Design review of an antibody Fv against bacterial cysteine-rich CPCC

Target, cysteine-rich CPCC: MIKDRIACPCCGFLTLESYGHFDLCEVCFWEDDLLQRVQPDYGGGANVPCLNEARENFRAFGACEREALECVRPPIPEEKGFA

Starting Fv: VH: DVQLQESGPSLVKPSQTLSLTCSVTGDPRRVPQASWIRKFPGNRLEYMGYVNWLGSATYNPSLKSRISITRDTSKNQYYLDLNSVTTEDTATYYCANINGAYWGQGTLVTVSA VL: DIVLTQSPATLSVTPGNSVSLSCRASQSVSKRLHWYQQKSHESPRLLIKAAKMRMSGIPSRFSGSGSGTDFTLSINSVETEDFGMYFCQQSYSGLLTFGGGTKLEIK

Predicted complex (target, then binder):
């Protein structure tokens, strides 16, 4: 059971177990690369887009990058917080 | 444009230290962290370890007693040292960036008396 | 350690036919399973990350599926350029590991 889920840096939903271990957000398909998290304009890490670009992509079309569009899913209620 | 290239000896004697260099050219800012991977005869791949952008290294536990991975940011180079080699260390050695998008061409190192 | 077992070790196929390559993990790796191709005299090439996300520039005949312990790389209508080695790699545990590989060869 995943307790204490933390927010994905890209989409903001509570999908990650911990930071800095390349944990995958299933909602937006962002991998939590510590370098890209601390340097949000750095592209070409675990994710091709930088974090700032990935955030814009998620807002625009629902994934961190277009290659992930068929891989993502909507957040579940637990990932939205205690709604 | 990013290029990685391994260099070093192609022949090393048993009990010696294997030392390889990975040189990054083109846009070295795209490779702030690097990994070493080797491919044995028979096509088996082994992840050896990596060094992050702060210079901290993580190693395969099976190699931890005899491996060192370091970097020199002023030269845009990464280094692999593998101590006390045996013929079982004969392999093609690759450097790569952390996400696997850029690889060197590989260098064959033979360990033989 | 997480062991990745790839099967079969060798697949002989006539171009135009479809194949599936298996990768089985000794414990769950969730979706953190990646597929690499290595052709003769070339470096490995990342095809698919995170079980099913095809990298930019990879032909649509390649697809990945699976989660947890059982993963499949499918190649629909194999082309002559596809022959070579295929490796799975997991990134779930702190130590990254590769599978033993599947050799795809012409029949």

The site spanned the target's strand residues F22, D23, L24, F29 and E31, helical stretches around L35 and C71, and loops including Y42, G45 and A46. The heavy chain (HC) initially faced L34, L35, Y42, G45 and A46, while the light chain (LC) met H21, D23, E26, F29, E31, A46, E67, A68 and C71. Binder residues carry an HC or LC prefix, target residues have none, and numbering is sequential along each chain. All complexes were modeled, so both structures and binding outcomes are predictions, not measurements.

Variant 1. LC R32N left the predicted likelihood of binding about the same as that of the starting design, which remained the current lead. The CDR-L1 arginine had formed a salt bridge with D23 and a hydrogen bond to the H21 backbone. Asparagine gave these up and bonded to the F22 backbone, suggesting that a neutral polar group could substitute for the charge.

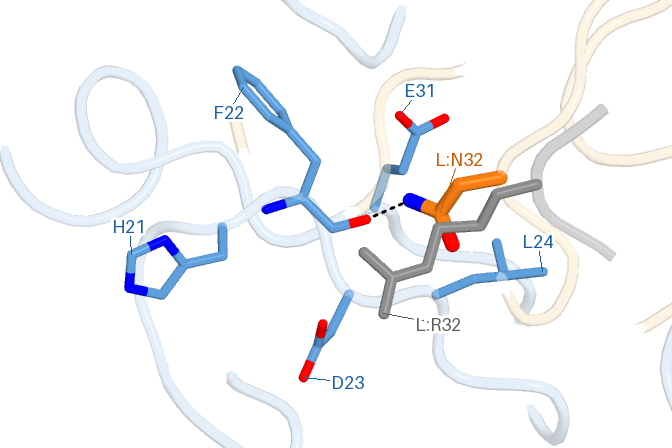
LC R32N near H21, F22 and D23, with the old side chain gray, the new one orange and target residues blue. These views use one predicted model apiece and draw its polar contacts as dashes; some don't hold up in repeat predictions, and the text doesn't count them.

Variant 2. With HC Q33Y, the model found binding about as likely as before. Glutamine in CDR-H1 had rested against L35. Tyrosine kept that contact, reached G45 and hydrogen-bonded to D33. The added contacts brought no evident benefit, and the mutation was not kept.

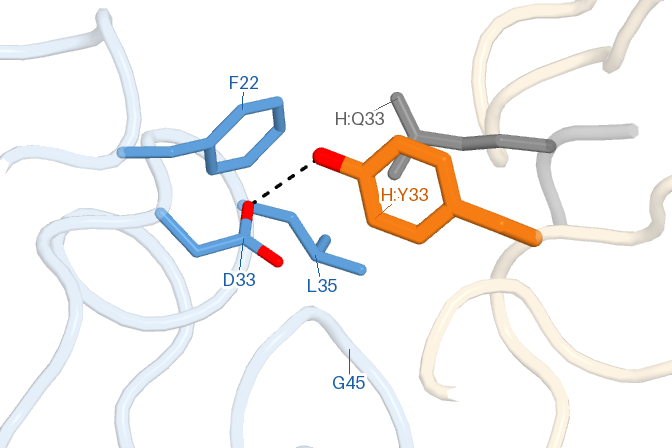
HC Q33Y beside D33, L35 and G45.

Variant 3. LC K49L was far less likely to bind, by the model, and was dropped. This framework lysine had paired with E31 and donated a hydrogen bond to the A46 backbone. Leucine can do neither, which may explain why the variant could not be placed reliably on the target.

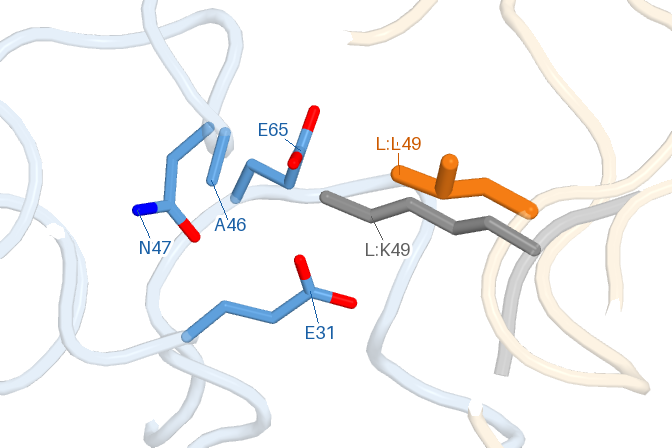
LC K49L with E31, A46, N47 and E65.

Variant 4. HC P32W made binding less likely in the model and was discarded. Tryptophan touched L35 and Y42, as the CDR-H1 proline had. Nearby, HC N97 gained a hydrogen bond to the G44 backbone, but HC W53 lost contact with L34. The bulky ring may have disturbed the fit of neighboring loops.

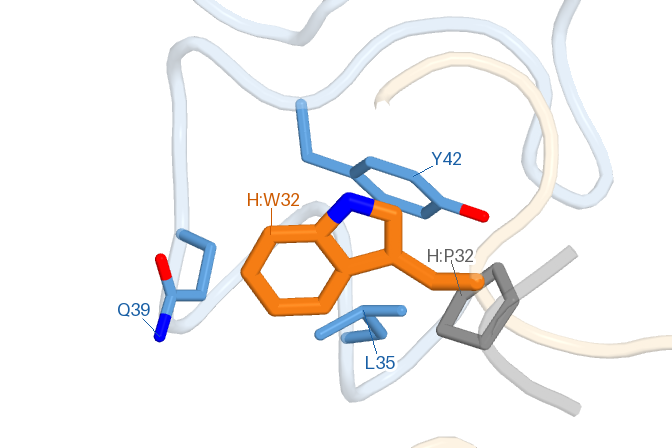
HC P32W beside L35, Q39 and Y42.

Variant 5. HC N99L + LC K49Y was predicted to be far less likely to bind, so the current lead stood. HC N99 in CDR-H3 had lain against G45 and A46, hydrogen-bonding to the G45 backbone, while LC K49 had held E31 and A46. The variant gave no dependable binding orientation. Both original grips on this loop were replaced together, so their effects could not be separated.

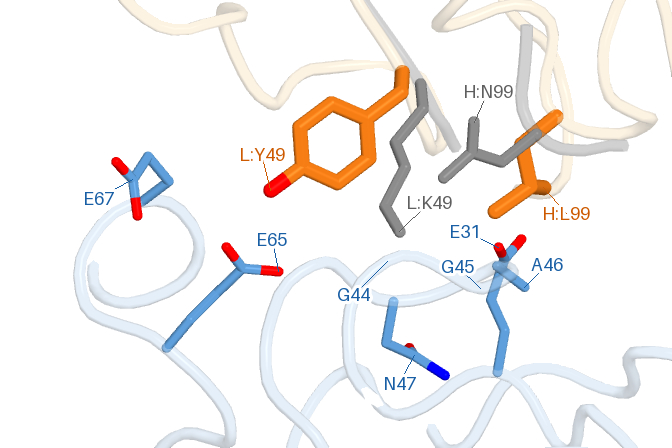
HC N99L + LC K49Y, laid onto the earlier design's pose, near E31, G45 and A46.

Variant 6. The model judged LC M53A less likely to bind, and methionine stayed. It had stretched from CDR-L2 across F29, E67, A68 and C71, whereas alanine only grazed F29, E67 and C71. The hydrogen bonds from LC R32 to H21 and LC K49 to A46 also disappeared. The long side chain probably both filled this patch and steadied the light chain.

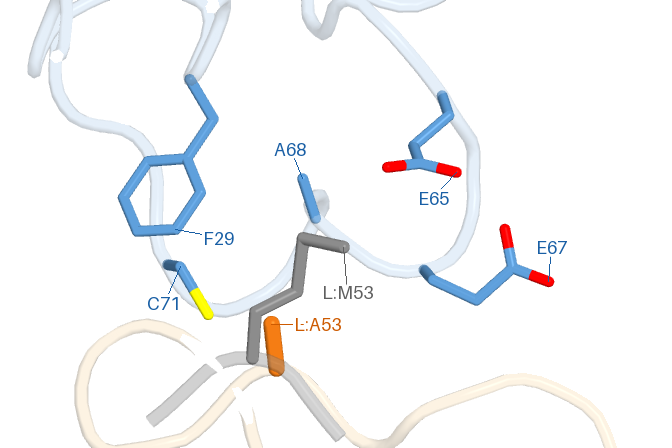
LC M53A facing F29, E67, A68 and C71.

Variant 7. LC K52L was more likely to bind, by the model, and became the current lead. Lysine in CDR-L2 had touched C71 without forming a salt bridge, and leucine contacted both C71 and F29. A hydrophobic side chain plausibly suited this nonpolar pair better, even though HC Q33 stopped packing against L35 and LC K31 against E26.

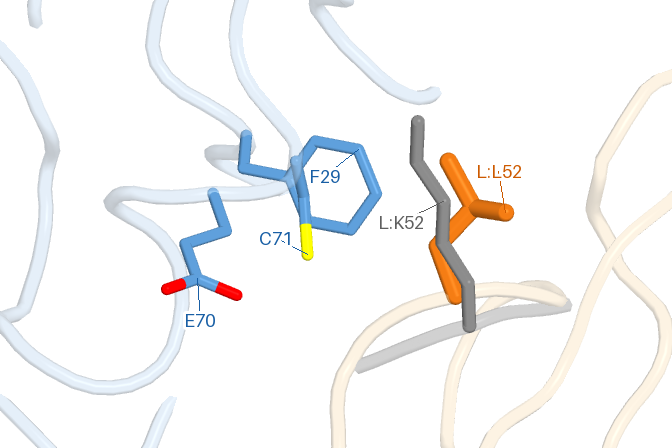
LC K52L beside F29, E70 and C71.

Variant 8. HC P32L raised the predicted likelihood of binding and joined LC K52L in the current lead. Leucine preserved proline's contacts with L35 and Y42 and added a hydrogen bond from its backbone to Y42. HC R30 gained a similar bond, and HC Q33 returned to L35. Leucine may have let the loop settle against Y42 without tryptophan's bulk.

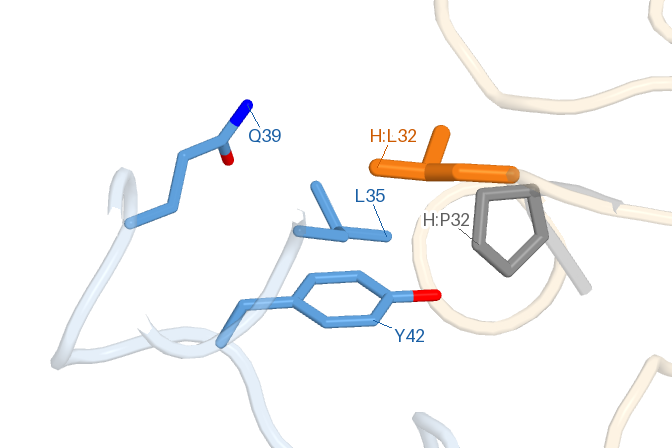
HC P32L with L35, Q39 and Y42.

Variant 9. LC K49Y, this time alone, left the Fv far less likely to bind in the model and was rejected. Lysine had lain against E31 and bonded to the A46 backbone, but with tyrosine no reliable complex emerged. Together with the leucine result, this suggested a need for a slender, positively charged donor. The mutation could also have accounted for variant 5 by itself, leaving HC N99L unresolved.

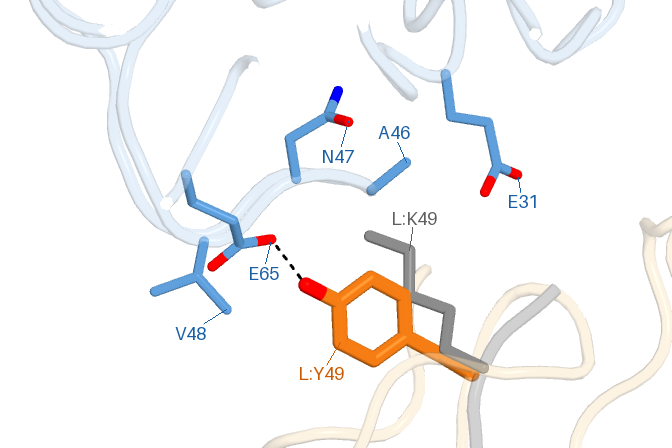
LC K49Y near E31, A46, N47 and V48.

Variant 10. For HC L32V + LC S56R, modeled binding was far less likely, and neither mutation was kept. Valine still touched Y42 but lost leucine's L35 contact and backbone hydrogen bond. In CDR-L2, serine had sat against E67, which arginine only brushed despite its opposite charge. LC K49 also stopped packing against E31. Valine may have been too short, but either mutation could have caused the decline.

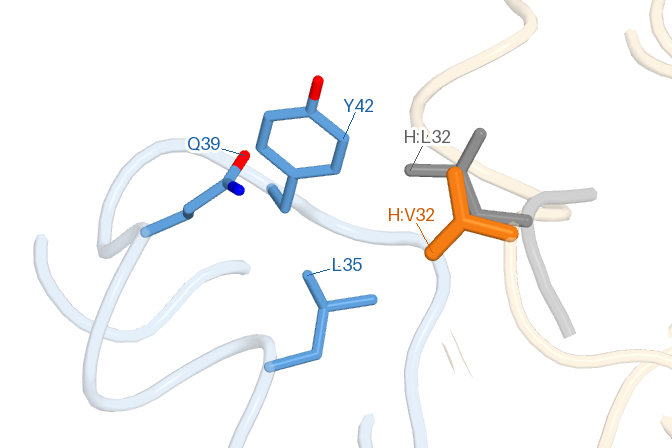
HC L32V beside L35, Q39 and Y42.

Variant 11. LC R32I + LC L52V came out far less likely to bind, by the model, and was set aside. In the current lead, LC R32 had bonded to the H21 and F22 backbones and paired with D23. Isoleucine only touched L24, and LC K31 lost its salt bridge with E26. Valine retained leucine's contacts with F29 and C71, so the lost polar interactions were the likelier cause, though this was not isolated.

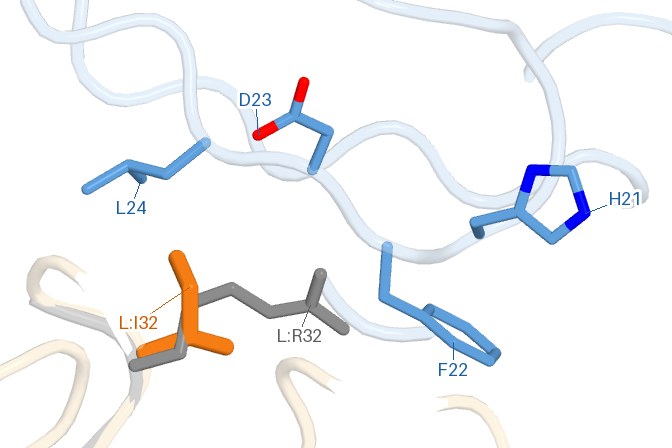
LC R32I with H21, F22, D23 and L24.

Variant 12. HC W53R + LC R32A sharply lowered the predicted likelihood of binding and was not carried forward. The CDR-H2 tryptophan had covered L34, L35 and V38. Arginine instead met L35 and Y42 and hydrogen-bonded to Q39, while alanine kept no consistent contact in place of LC R32. The Fv shifted, separating HC R30 from Y42, HC L32 from L35 and HC N99 from G45. Losing hydrophobic cover, backbone hydrogen bonds or both could explain the result.

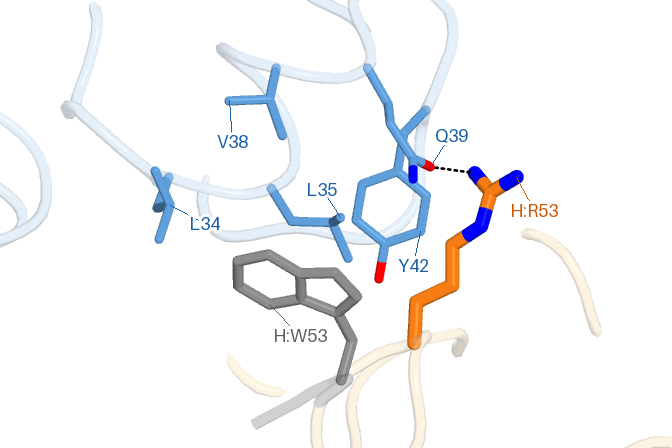
HC W53R near L34, L35, V38, Q39 and Y42.

Variant 13. LC R32Q + LC A50Y was less likely to bind according to the model, leaving the current lead unchanged. Glutamine kept the F22 backbone bond and touched L24, but lost H21 and D23. Tyrosine in CDR-L2 retained alanine's contacts with L24 and F29 and added a hydrogen bond to E31. Meanwhile, LC K49 no longer packed against E31, nor LC L52 against F29. Since asparagine had been tolerated at LC 32, crowding by tyrosine was a plausible but unproven cause.

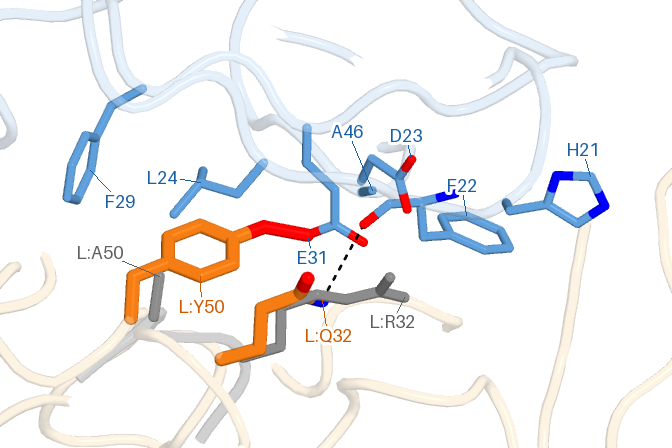
LC R32Q + LC A50Y with F22, L24, F29 and E31.

Variant 14. HC W53F + LC K31L was predicted to be more likely to bind and became the current lead. Phenylalanine covered L34, L35 and V38 as tryptophan had. In CDR-L1, leucine exchanged lysine's salt bridge with E26 for close contact with L24, E26 and F29. That broader nonpolar contact may have helped, although neither mutation was tried alone.

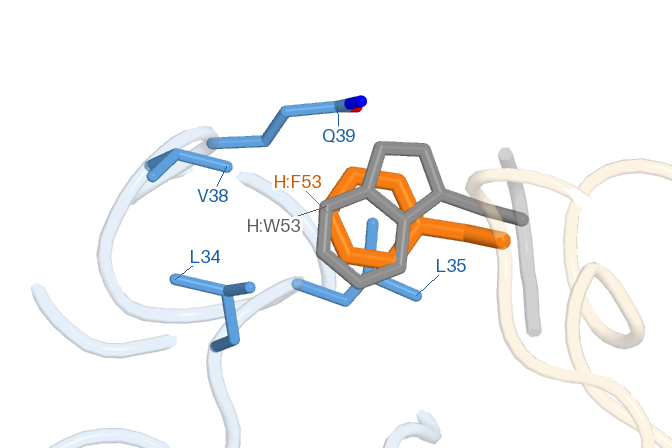
HC W53F against L34, L35 and V38.

Variant 15. HC R30K + HC L32K made little difference to the modeled likelihood of binding, and the current lead was retained. HC K30 preserved arginine's bond to Y42, which came from the backbone. HC K32 lay against L35 and Y42 like leucine, adding a hydrogen bond to Q39 and one from its backbone to Y42. Lysine's aliphatic stem probably stood in for leucine.

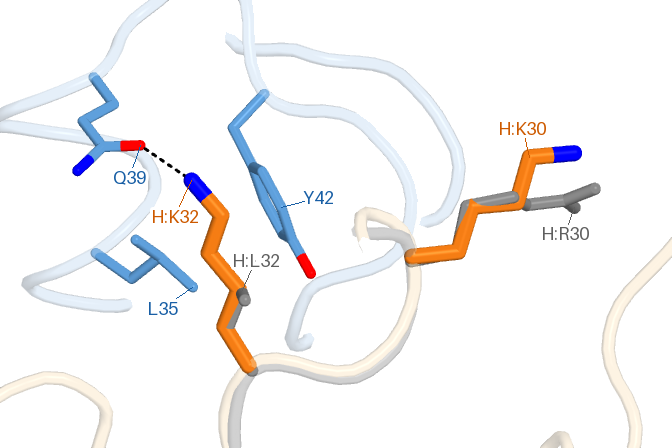
HC R30K + HC L32K beside L35, Q39 and Y42.

The best design overall was variant 14, carrying HC P32L + HC W53F + LC K31L + LC K52L. By the model, it was far more likely to bind than the starting Fv, and its interface was predicted with confidence.

Final Fv: VH: DVQLQESGPSLVKPSQTLSLTCSVTGDPRRVLQASWIRKFPGNRLEYMGYVNFLGSATYNPSLKSRISITRDTSKNQYYLDLNSVTTEDTATYYCANINGAYWGQGTLVTVSA VL: DIVLTQSPATLSVTPGNSVSLSCRASQSVSLRLHWYQQKSHESPRLLIKAALMRMSGIPSRFSGSGSGTDFTLSINSVETEDFGMYFCQQSYSGLLTFGGGTKLEIK

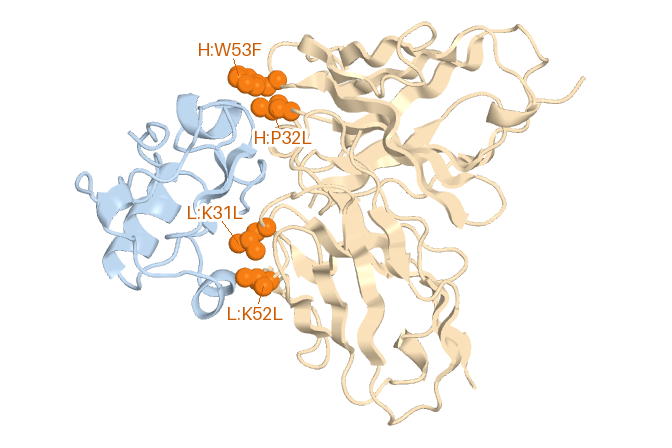
The final complex, with the target pale blue, the binder pale orange and side chains that differ from the start as orange spheres.

The predictions favored hydrophobic cover over two patches. Around L24, F29 and C71, they preferred leucine at LC 52 and methionine over alanine at LC 53, with leucine at LC 31 and a small residue at LC 50 supported only by paired mutations. Around L34, L35, V38 and Y42, the favored designs had an aromatic residue at HC 53 and leucine at HC 32, where lysine also seemed tolerated.

Among polar contacts, the clearest predicted requirement was LC K49, engaging E31 and the A46 backbone. LC 32 appeared to need a hydrogen-bond donor for the H21 or F22 backbone more than a salt bridge with D23, which the final design lacked. HC N99 held G45, and the CDR-H1 backbone held Y42, though neither contribution was isolated.

The predictions argued against leucine or tyrosine at LC 49, alanine at LC 53 and tryptophan at HC 32. Less certainly, they disfavored valine at HC 32, arginine at HC 53 or LC 56, tyrosine at LC 50 and nonpolar residues at LC 32. Overall, they favored well-fitted nonpolar side chains around a preserved LC K49 over simply adding hydrogen bonds or positive charge.